# Editing a Nanobody Against Enterobactin Synthetase Component F

The target is enterobactin synthetase component F from Enterobacteriaceae.

Target sequence: MALAYALRERGVQPGDSVAVALPRSVFLTLALHGIVEAGAAWLPLDTGYPDDRLRMMLEDAQPKLLITTQAQLARFHDIPGMEYLCYSQPLTGQ

Starting nanobody, numbered sequentially along the chain: DVQLVESGGGLVQPGGSLRLSCAASGRTFSDYIMGWFRQAPGKAREFVVAIFPDGSTEDAVSLEGRFTISRDNAKNTVYLQINSLRPEDTAVYYCASAKILIRYRGKPTLLVEYWGQGTLVTVSS

Modelled complex:
Amino acid sequence: MALAYALRERGVQPGDSVAVALPRSVFLTLALHGIVEAGAAWLPLDTGYPDDRLRMMLEDAQPKLLITTQAQLARFHDIPGMEYLCYSQPLTGQ
Amino acid sequence: DVQLVESGGGLVQPGGSLRLSCAASGRTFSDYIMGWFRQAPGKAREFVVAIFPDGSTEDAVSLEGRFTISRDNAKNTVYLQINSLRPEDTAVYYCASAKILIRYRGKPTLLVEYWGQGTLVTVSS
């Protein structure tokens, strides 16, 4: 589980929350499993919601990290202090 | 497996420009985030800039637009254009490839999978 390892290397600890803004796919499921394996809580962000709604959810929840893809990153890149992990491609390989 | 070979380093004057190239071999260049790091004498290696497969970019800091990354997926090559060179840009520059970019301590960086051997850039009058 490469994701759980990457989360731990970046200081995600049990009890932290990690937001996930990934399209519906097997990759979303793998990301959620990686978060649980790291002992963290997850906050799913439906990428179909309007940007304002997603921004309010992030500001309210203040997750430790946002997992997303390059296609979605522009929607969140201007949030002050937001830490993120951004994939170039699907979690299951190339 | 990806092999990365940098070229284009050398001695340049302050205020000059230099273009570094990184030739990648291997089957999945187009699926990787490509980037540049640098390591000045006596300092830790630091992230400079990265480019995603779709051409979008992330840079370490306001490098004041002096560092521009581009990629040519047909040639499996990534470039770093460095303008307005300063003595503090003297470093070994490393090409890197990764599947993941992360922001850590407020700064973007790559979870690097493959490194090049580096190319030396020296800026002196």
């Amino acid at each position: 589980m490469a994701l759980a390892y990457a989360l731990r290397e970046r200081g995600v600890q049990p009890g932290d929350s990690v937001a996930v803004a990934l399209p519906r796919s097997v990759f979303l499921t793998l990301a959620l499993h990686g978060i649980v394996e790291a002992g963290a809580a997850w906050l799913p962000l439906d990428t179909g919601y309007p940007d304002d709604r997603l921004r309010m959810m992030l500001e309210d929840a203040q997750p430790k990290l946002l997992i997303t893809t390059q296609a979605q990153l522009a929607r969140f890149h201007d949030i002050p202090g937001m830490e993120y992990l951004c994939y170039s491609q699907p979690l299951t390989g190339q | 497996d990806v092999q990365l070979v940098e070229s284009g380093g050398g001695l340049v004057q302050p205020g000059g420009s230099l273009r570094l190239s990184c030739a990648a071999s291997g089957r999945t260049f187009s699926d990787y985030i490509m980037g540049w790091f640098r390591q000045a004498p006596g300092k830790a290696r630091e992230f400079v800039v990265a480019i995603f497969p779709d051409g979008s970019t992330e840079d370490a800091v306001s490098l004041e637009g002096r560092f521009t990354i581009s990629r040519d997926n047909a040639k499996n090559t990534v470039y770093l254009q460095i303008n307005s060179l300063r003595p503090e840009d003297t470093a070994v520059y490393y090409c890197a490839s990764a599947k993941i970019l992360i922001r850590y301590r407020g700064k973007p960086t790559l979870l690097v999978e493959y490194w090049g051997q580096g190319t030396l850039v020296t800026v002196s009058s």

Each variant's structure and change in binding are computed predictions, not measurements.

## Round 1: Ile33Gln and Ile100Trp

The starting nanobody is the first reference. Its Ile33, in CDR1, rests against target Ser88, while Ile100, in CDR3, lies on target Leu85 and Tyr87. Together, Ile33Gln and Ile100Trp are predicted to disfavor complex formation and are dropped.

The variant has no reliable binding position. Tryptophan may be too bulky or glutamine too polar, but the effects cannot be separated.

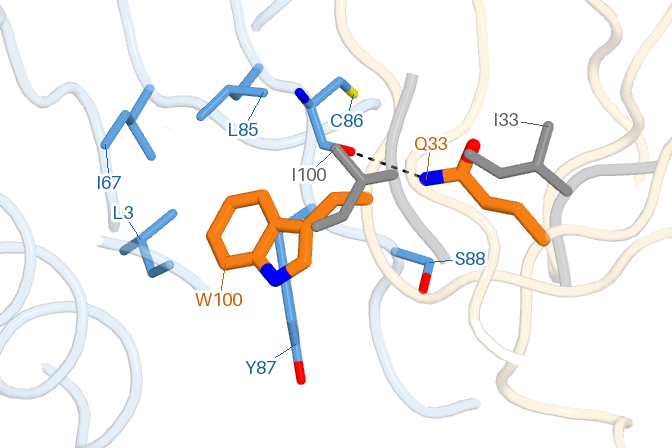
Ile33Gln and Ile100Trp, with old side chains in gray, new ones in orange, and target residues including Leu85, Tyr87 and Ser88 in blue. The close-ups each come from a single predicted structure, whose polar contacts are dashed; a bond that most other predictions lack is treated as absent in the text.

## Round 2: Leu101Arg

Binder Leu101 touches target Tyr84 and shares a backbone hydrogen bond with target Cys86. Leu101Arg is expected to make the binder less potent at binding, so leucine stays.

No dependable complex emerges. A long, charged side chain probably fits poorly where the two backbones pair.

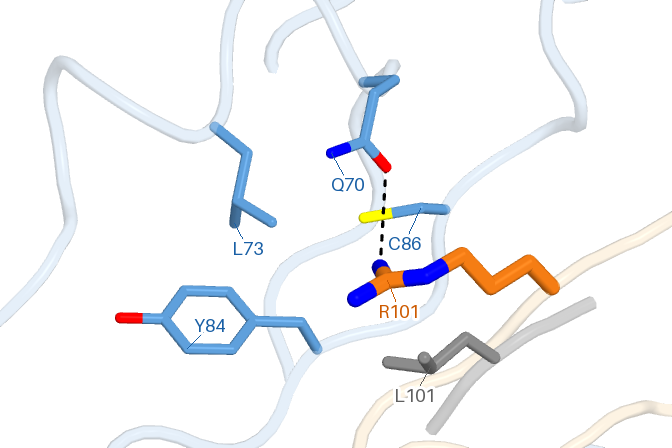
Leu101Arg beside target Gln70, Leu73, Tyr84 and Cys86.

## Round 3: Phe52Tyr and Arg103Tyr

Binder Phe52, in CDR2, contacts target Gln70, Cys86 and Ser88. Binder Arg103 lies against target Glu83 and Tyr84, hydrogen bonding to the latter through backbone and side chain. What Phe52Tyr and Arg103Tyr do to predicted binding is essentially nothing, and neither is kept.

The binder nevertheless sits differently. Its Tyr52 hydrogen bonds to target Ser88, while its Tyr103 touches target Gln70 and Ser88 and pairs backbones with target Cys86. One arrangement apparently substitutes for another.

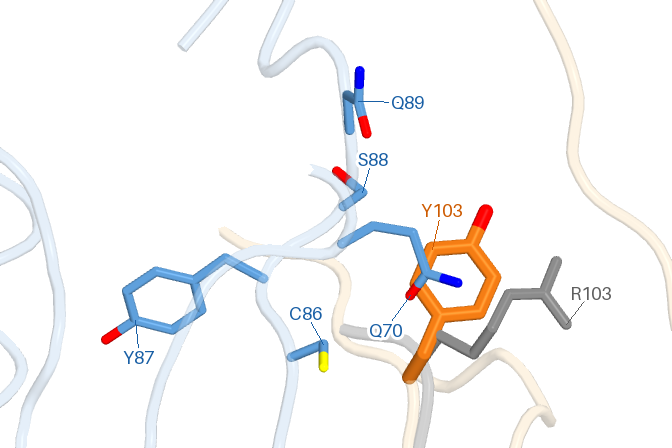
Arg103Tyr near target Gln70, Cys86 and Ser88, with the old binder overlaid on the new pose.

## Round 4: Arg105Lys

Binder Arg105 only grazes target Glu83. Judged against the reference, the Arg105Lys variant's modelled hold is firmer, and it becomes the reference.

The backbone of Lys105 hydrogen bonds to target Glu83, and binder Tyr104 gains a hydrogen bond to the backbone of target Arg10. The shorter side chain, still positive, may help the loop settle.

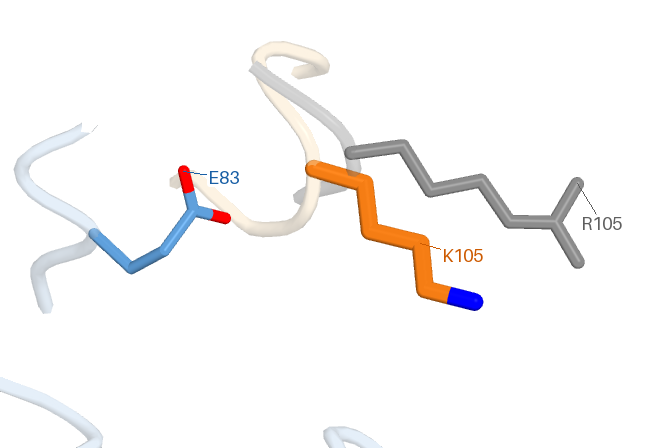
Arg105Lys beside target Glu83.

## Round 5: Leu101Pro and Tyr104Trp

Binder Leu101 pairs backbones with target Cys86, while binder Tyr104 rests on target Arg10 and hydrogen bonds to it and to target Glu83. After Leu101Pro and Tyr104Trp, the predicted interface is plausibly less stable, and both are discarded.

The binder cannot be placed with confidence. Proline lacks the amide hydrogen used in strand pairing, making it a natural suspect, although tryptophan's bulk could also contribute.

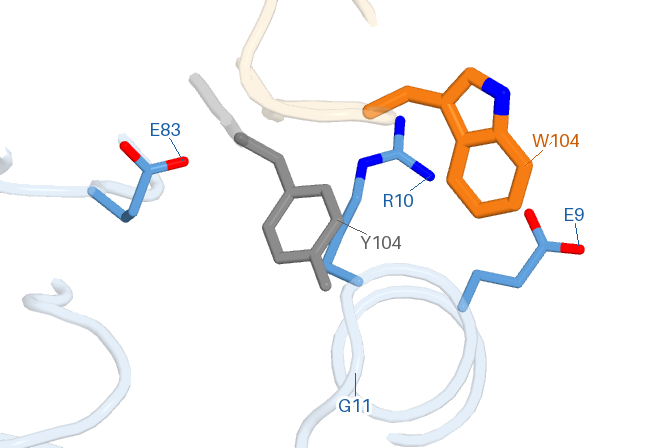
Tyr104Trp near target Arg10 and Glu83, with the variant overlaid on the earlier pose.

## Round 6: Lys105Gly

Binder Lys105 hydrogen bonds to target Glu83 through its backbone. By prediction, Lys105Gly likely disfavors complex formation, so lysine remains.

The binding position becomes uncertain. Glycine could make the same backbone bond, so added flexibility or lost positive charge is a more likely cause.

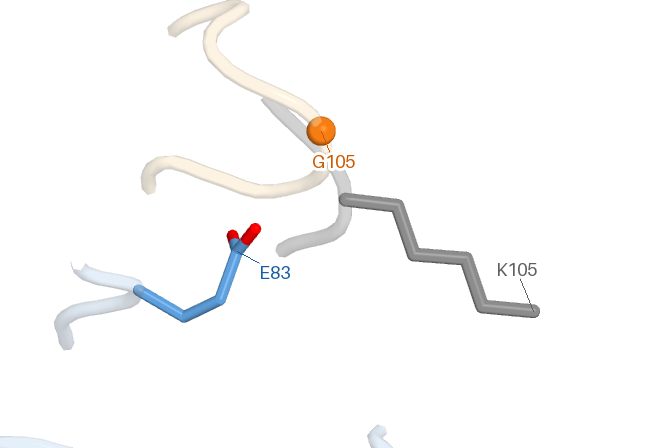
Lys105Gly beside target Glu83.

## Round 7: Arg103Ala and Lys105Arg

Binder Arg103 lies against target Tyr84 and pairs with its backbone, while binder Lys105 bonds to target Glu83. Arg103Ala with Lys105Arg renders the binder less potent in predicted binding, and the reference stands.

No reliable complex is found. Restoring Arg105 undoes an earlier gain, but the starting design forms an interface with that residue, so truncating Arg103 probably adds a cost.

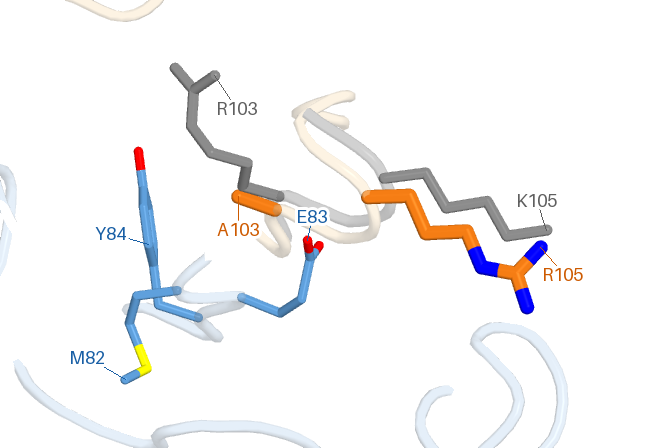
Arg103Ala and Lys105Arg near target Met82, Glu83 and Tyr84.

## Round 8: Ile100Phe and Tyr104Arg

Binder Ile100 contacts target Leu85 and Tyr87, and binder Tyr104 engages target Arg10 and Glu83. The computed effect of Ile100Phe with Tyr104Arg is to improve binding, and both enter the reference.

Phe100 keeps the old contacts and reaches target Leu3. Arg104 leaves target Arg10 and forms a salt bridge with target Glu83. Binder Glu58 replaces binder Ser56 in bonding to target Gln70, binder Ile102 and Arg103 gain packing on target Glu83 and Leu73 respectively, and binder Lys105 loses its backbone bond. Fuller hydrophobic packing and charge pairing may both help.

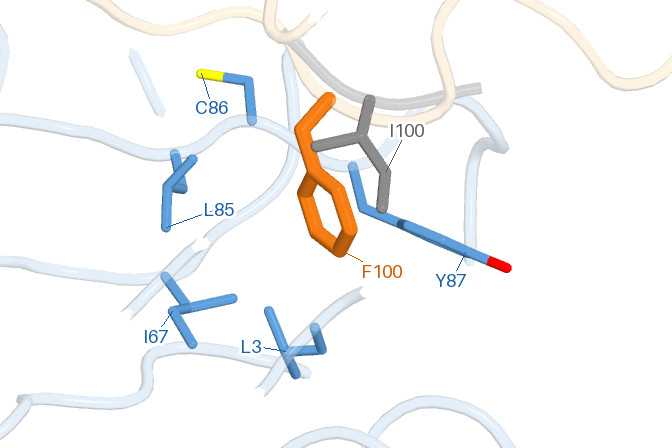
Ile100Phe among target Leu3, Ile67, Leu85 and Tyr87.

## Round 9: Arg104Phe

Binder Arg104 lies against target Glu83 in a salt bridge. Compared with the reference, the Arg104Phe variant's predicted hold is far looser, so arginine stays.

The variant finds no convincing position. Phenylalanine offers neither charge nor a side-chain hydrogen bond, whereas even the earlier tyrosine has a hydroxyl. Polarity appears to matter here.

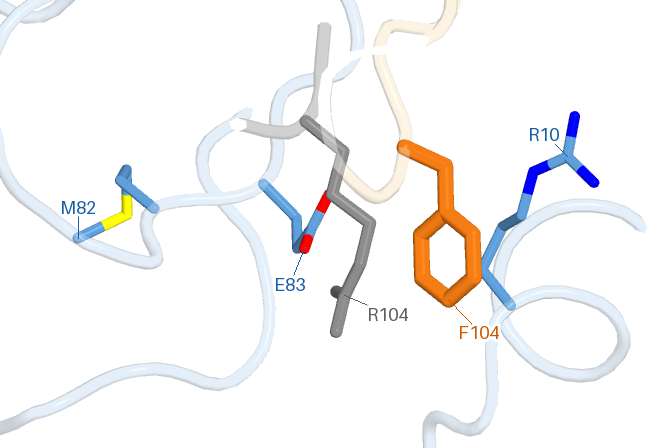
Arg104Phe near target Arg10, Met82 and Glu83.

## Round 10: Asp31Glu and Lys99Ile

Binder Asp31 and Lys99 both hydrogen bond to target Ser88 through their backbones, and Asp31 also touches target Gln89. After Asp31Glu and Lys99Ile, the modelled interface is plausibly more stable, and both are carried forward.

The old contacts persist. Glu31 adds a backbone hydrogen bond to target Gln89, and Ile99 settles against target Tyr87. Isoleucine's preference for extended backbones may help, though neither edit is tested alone.

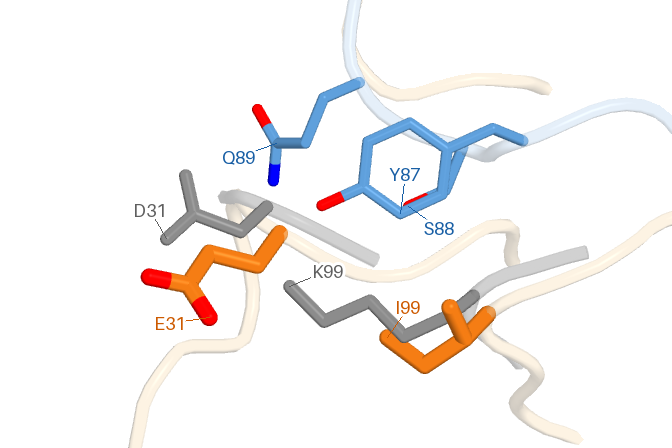
Asp31Glu and Lys99Ile beside target Tyr87, Ser88 and Gln89.

## Round 11: Pro53His and Arg104Tyr

Binder Pro53 rests on target Ser88, and in this reference binder Arg104 only brushes target Met82 and Glu83. Pro53His with Arg104Tyr is predicted to disfavor complex formation strongly, and both are rejected.

The binder shifts, with His53 skimming target Leu91 and Tyr104 meeting target Arg10 and Leu65. Losing proline's rigidity, arginine's charge or both could be responsible.

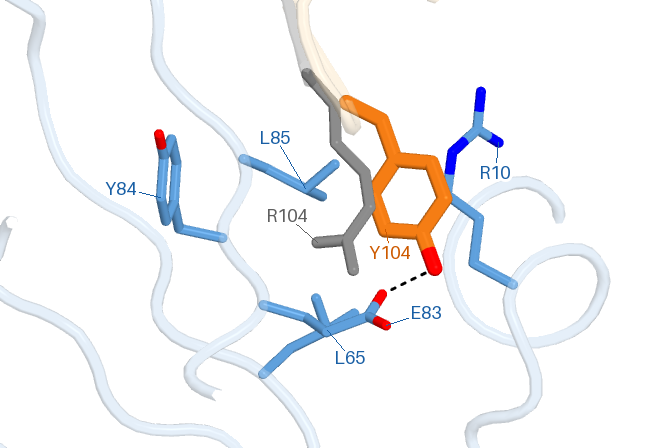
Arg104Tyr near target Arg10, Leu65 and Glu83, with the old binder overlaid on the new pose.

## Round 12: Glu31Lys

Binder Glu31 touches target Gln89 and bonds through its backbone to target Ser88 and Gln89. Glu31Lys leaves the binder neither more nor less potent in predicted binding, and is not adopted.

Lys31 retains only the bond to target Ser88. Tolerance of a charge reversal suggests that the backbone matters more than charge here.

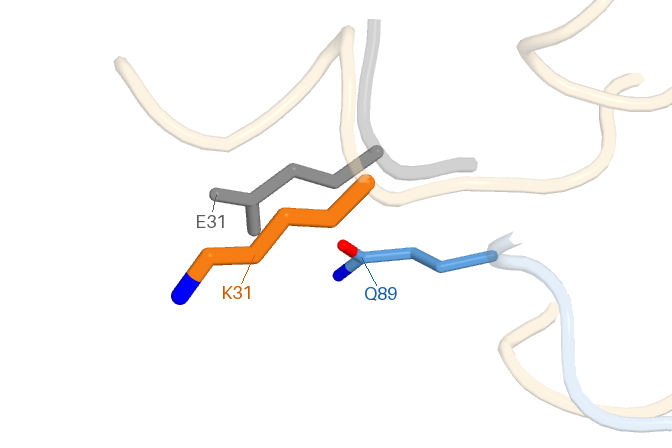
Glu31Lys beside target Gln89.

## Round 13: Glu58Lys

Binder Glu58, in CDR2, touches and hydrogen bonds to target Gln70. What Glu58Lys does to predicted binding is improve it greatly, and the variant becomes the reference.

Lys58 itself makes no lasting contact. However, binder Ser56 regains its bond to target Gln70, and binder Arg103 gains hydrogen bonds to the backbones of target Leu73 and Phe76. The benefit seems indirect: removing the glutamate may free these residues to engage the target.

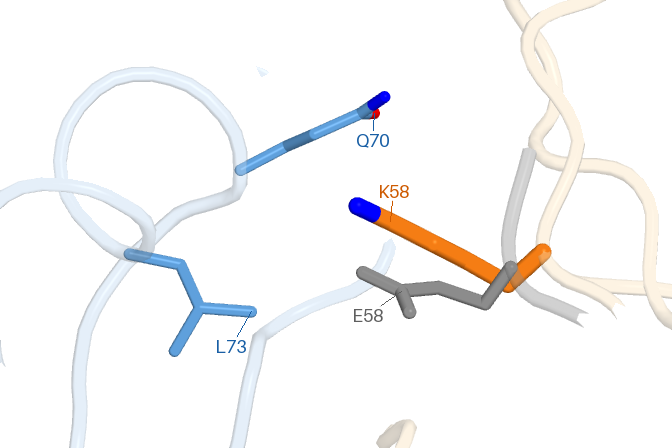
Glu58Lys near target Gln70 and Leu73.

## Round 14: Glu31Gln and Ala98Asp

Binder Glu31 contacts target Ser88 and Gln89, while binder Ala98 scarcely reaches target Ser88. With Glu31Gln and Ala98Asp, the computed hold is much looser than the reference's, and neither is kept.

No trustworthy complex results. Because binder position 31 tolerates lysine, suspicion falls on the new charge at the base of CDR3, though this remains an inference.

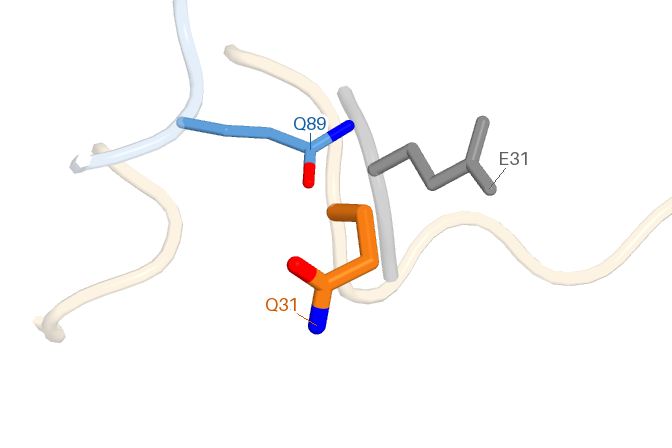
Glu31Gln beside target Gln89, with the variant overlaid on the earlier pose.

## Round 15: Ala98Ile

Binder Ala98, in glancing contact with target Ser88, now changes alone. After Ala98Ile, the predicted interface is plausibly far less stable, so alanine stays.

The binder again lacks a reliable position, which so slight a contact does not explain. A small residue may be needed to preserve the shape of CDR3.

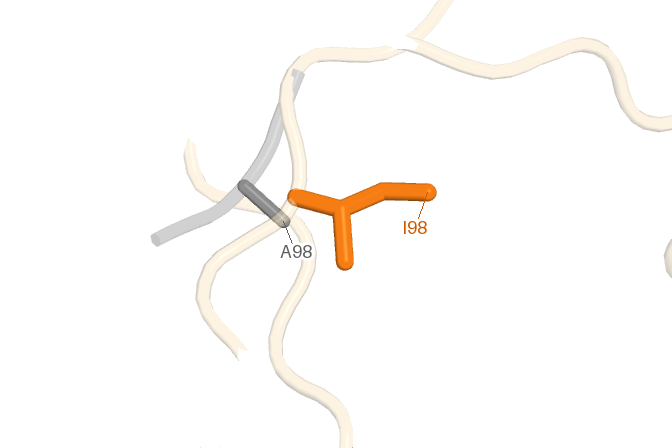
Ala98Ile, with the variant overlaid on the earlier pose and no target residue close enough to draw.

## Round 16: Arg104Ser

Binder Arg104 rests against target Glu83 and forms a salt bridge with it. Arg104Ser is expected to disfavor complex formation, and the reference is unchanged.

Ser104 still touches target Glu83 and hydrogen bonds to it, but binder Arg103 loses its bond to target Leu73. A neutral hydrogen bond seems to replace the charge pair only partly.

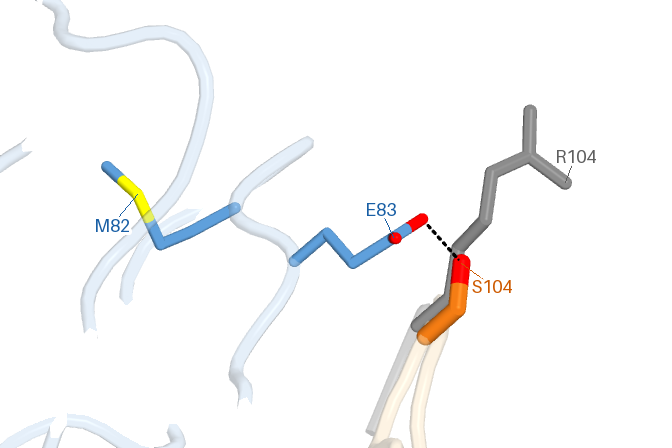
Arg104Ser beside target Met82 and Glu83.

## What the target wants from a binder

The best design comes from round 13 and is predicted to bind far better than the start, with a confidently modelled interface. It carries Asp31Glu, Glu58Lys, Lys99Ile, Ile100Phe, Tyr104Arg and Arg105Lys.

Final sequence: DVQLVESGGGLVQPGGSLRLSCAASGRTFSEYIMGWFRQAPGKAREFVVAIFPDGSTKDAVSLEGRFTISRDNAKNTVYLQINSLRPEDTAVYYCASAIFLIRRKGKPTLLVEYWGQGTLVTVSS

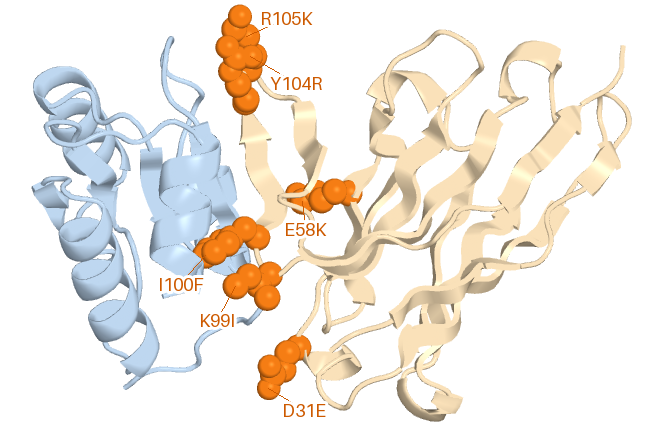
The final complex, with the target in pale blue, the binder in pale orange and the changed side chains as orange spheres.

The predictions favor an extended CDR3 whose Ile99, Leu101 and Arg103 pair backbones with target Ser88, Cys86 and Tyr84. Between them, hydrophobic side chains supply packing: Phe100 covers target Leu3, Phe27, Leu85 and Tyr87, and Ile102 meets target Arg10, Glu83 and Leu85. Positive charge is favored next, with binder Arg103 and Arg104 forming salt bridges to target Asp78 and Glu83, and lysine preferred at binder position 105.

Binder Ile33, Phe52 and Pro53 gather around target Ser88, while binder position 31 accepts either charge. At binder position 58, lysine is strongly favored over glutamate despite making no steady contact.

The predictions argue against enlarging binder Ala98, or placing arginine at 101, phenylalanine or serine at 104, or glycine at 105. Tryptophan at 100, proline at 101 and alanine at 103 also look unfavorable, though only on the evidence of paired edits.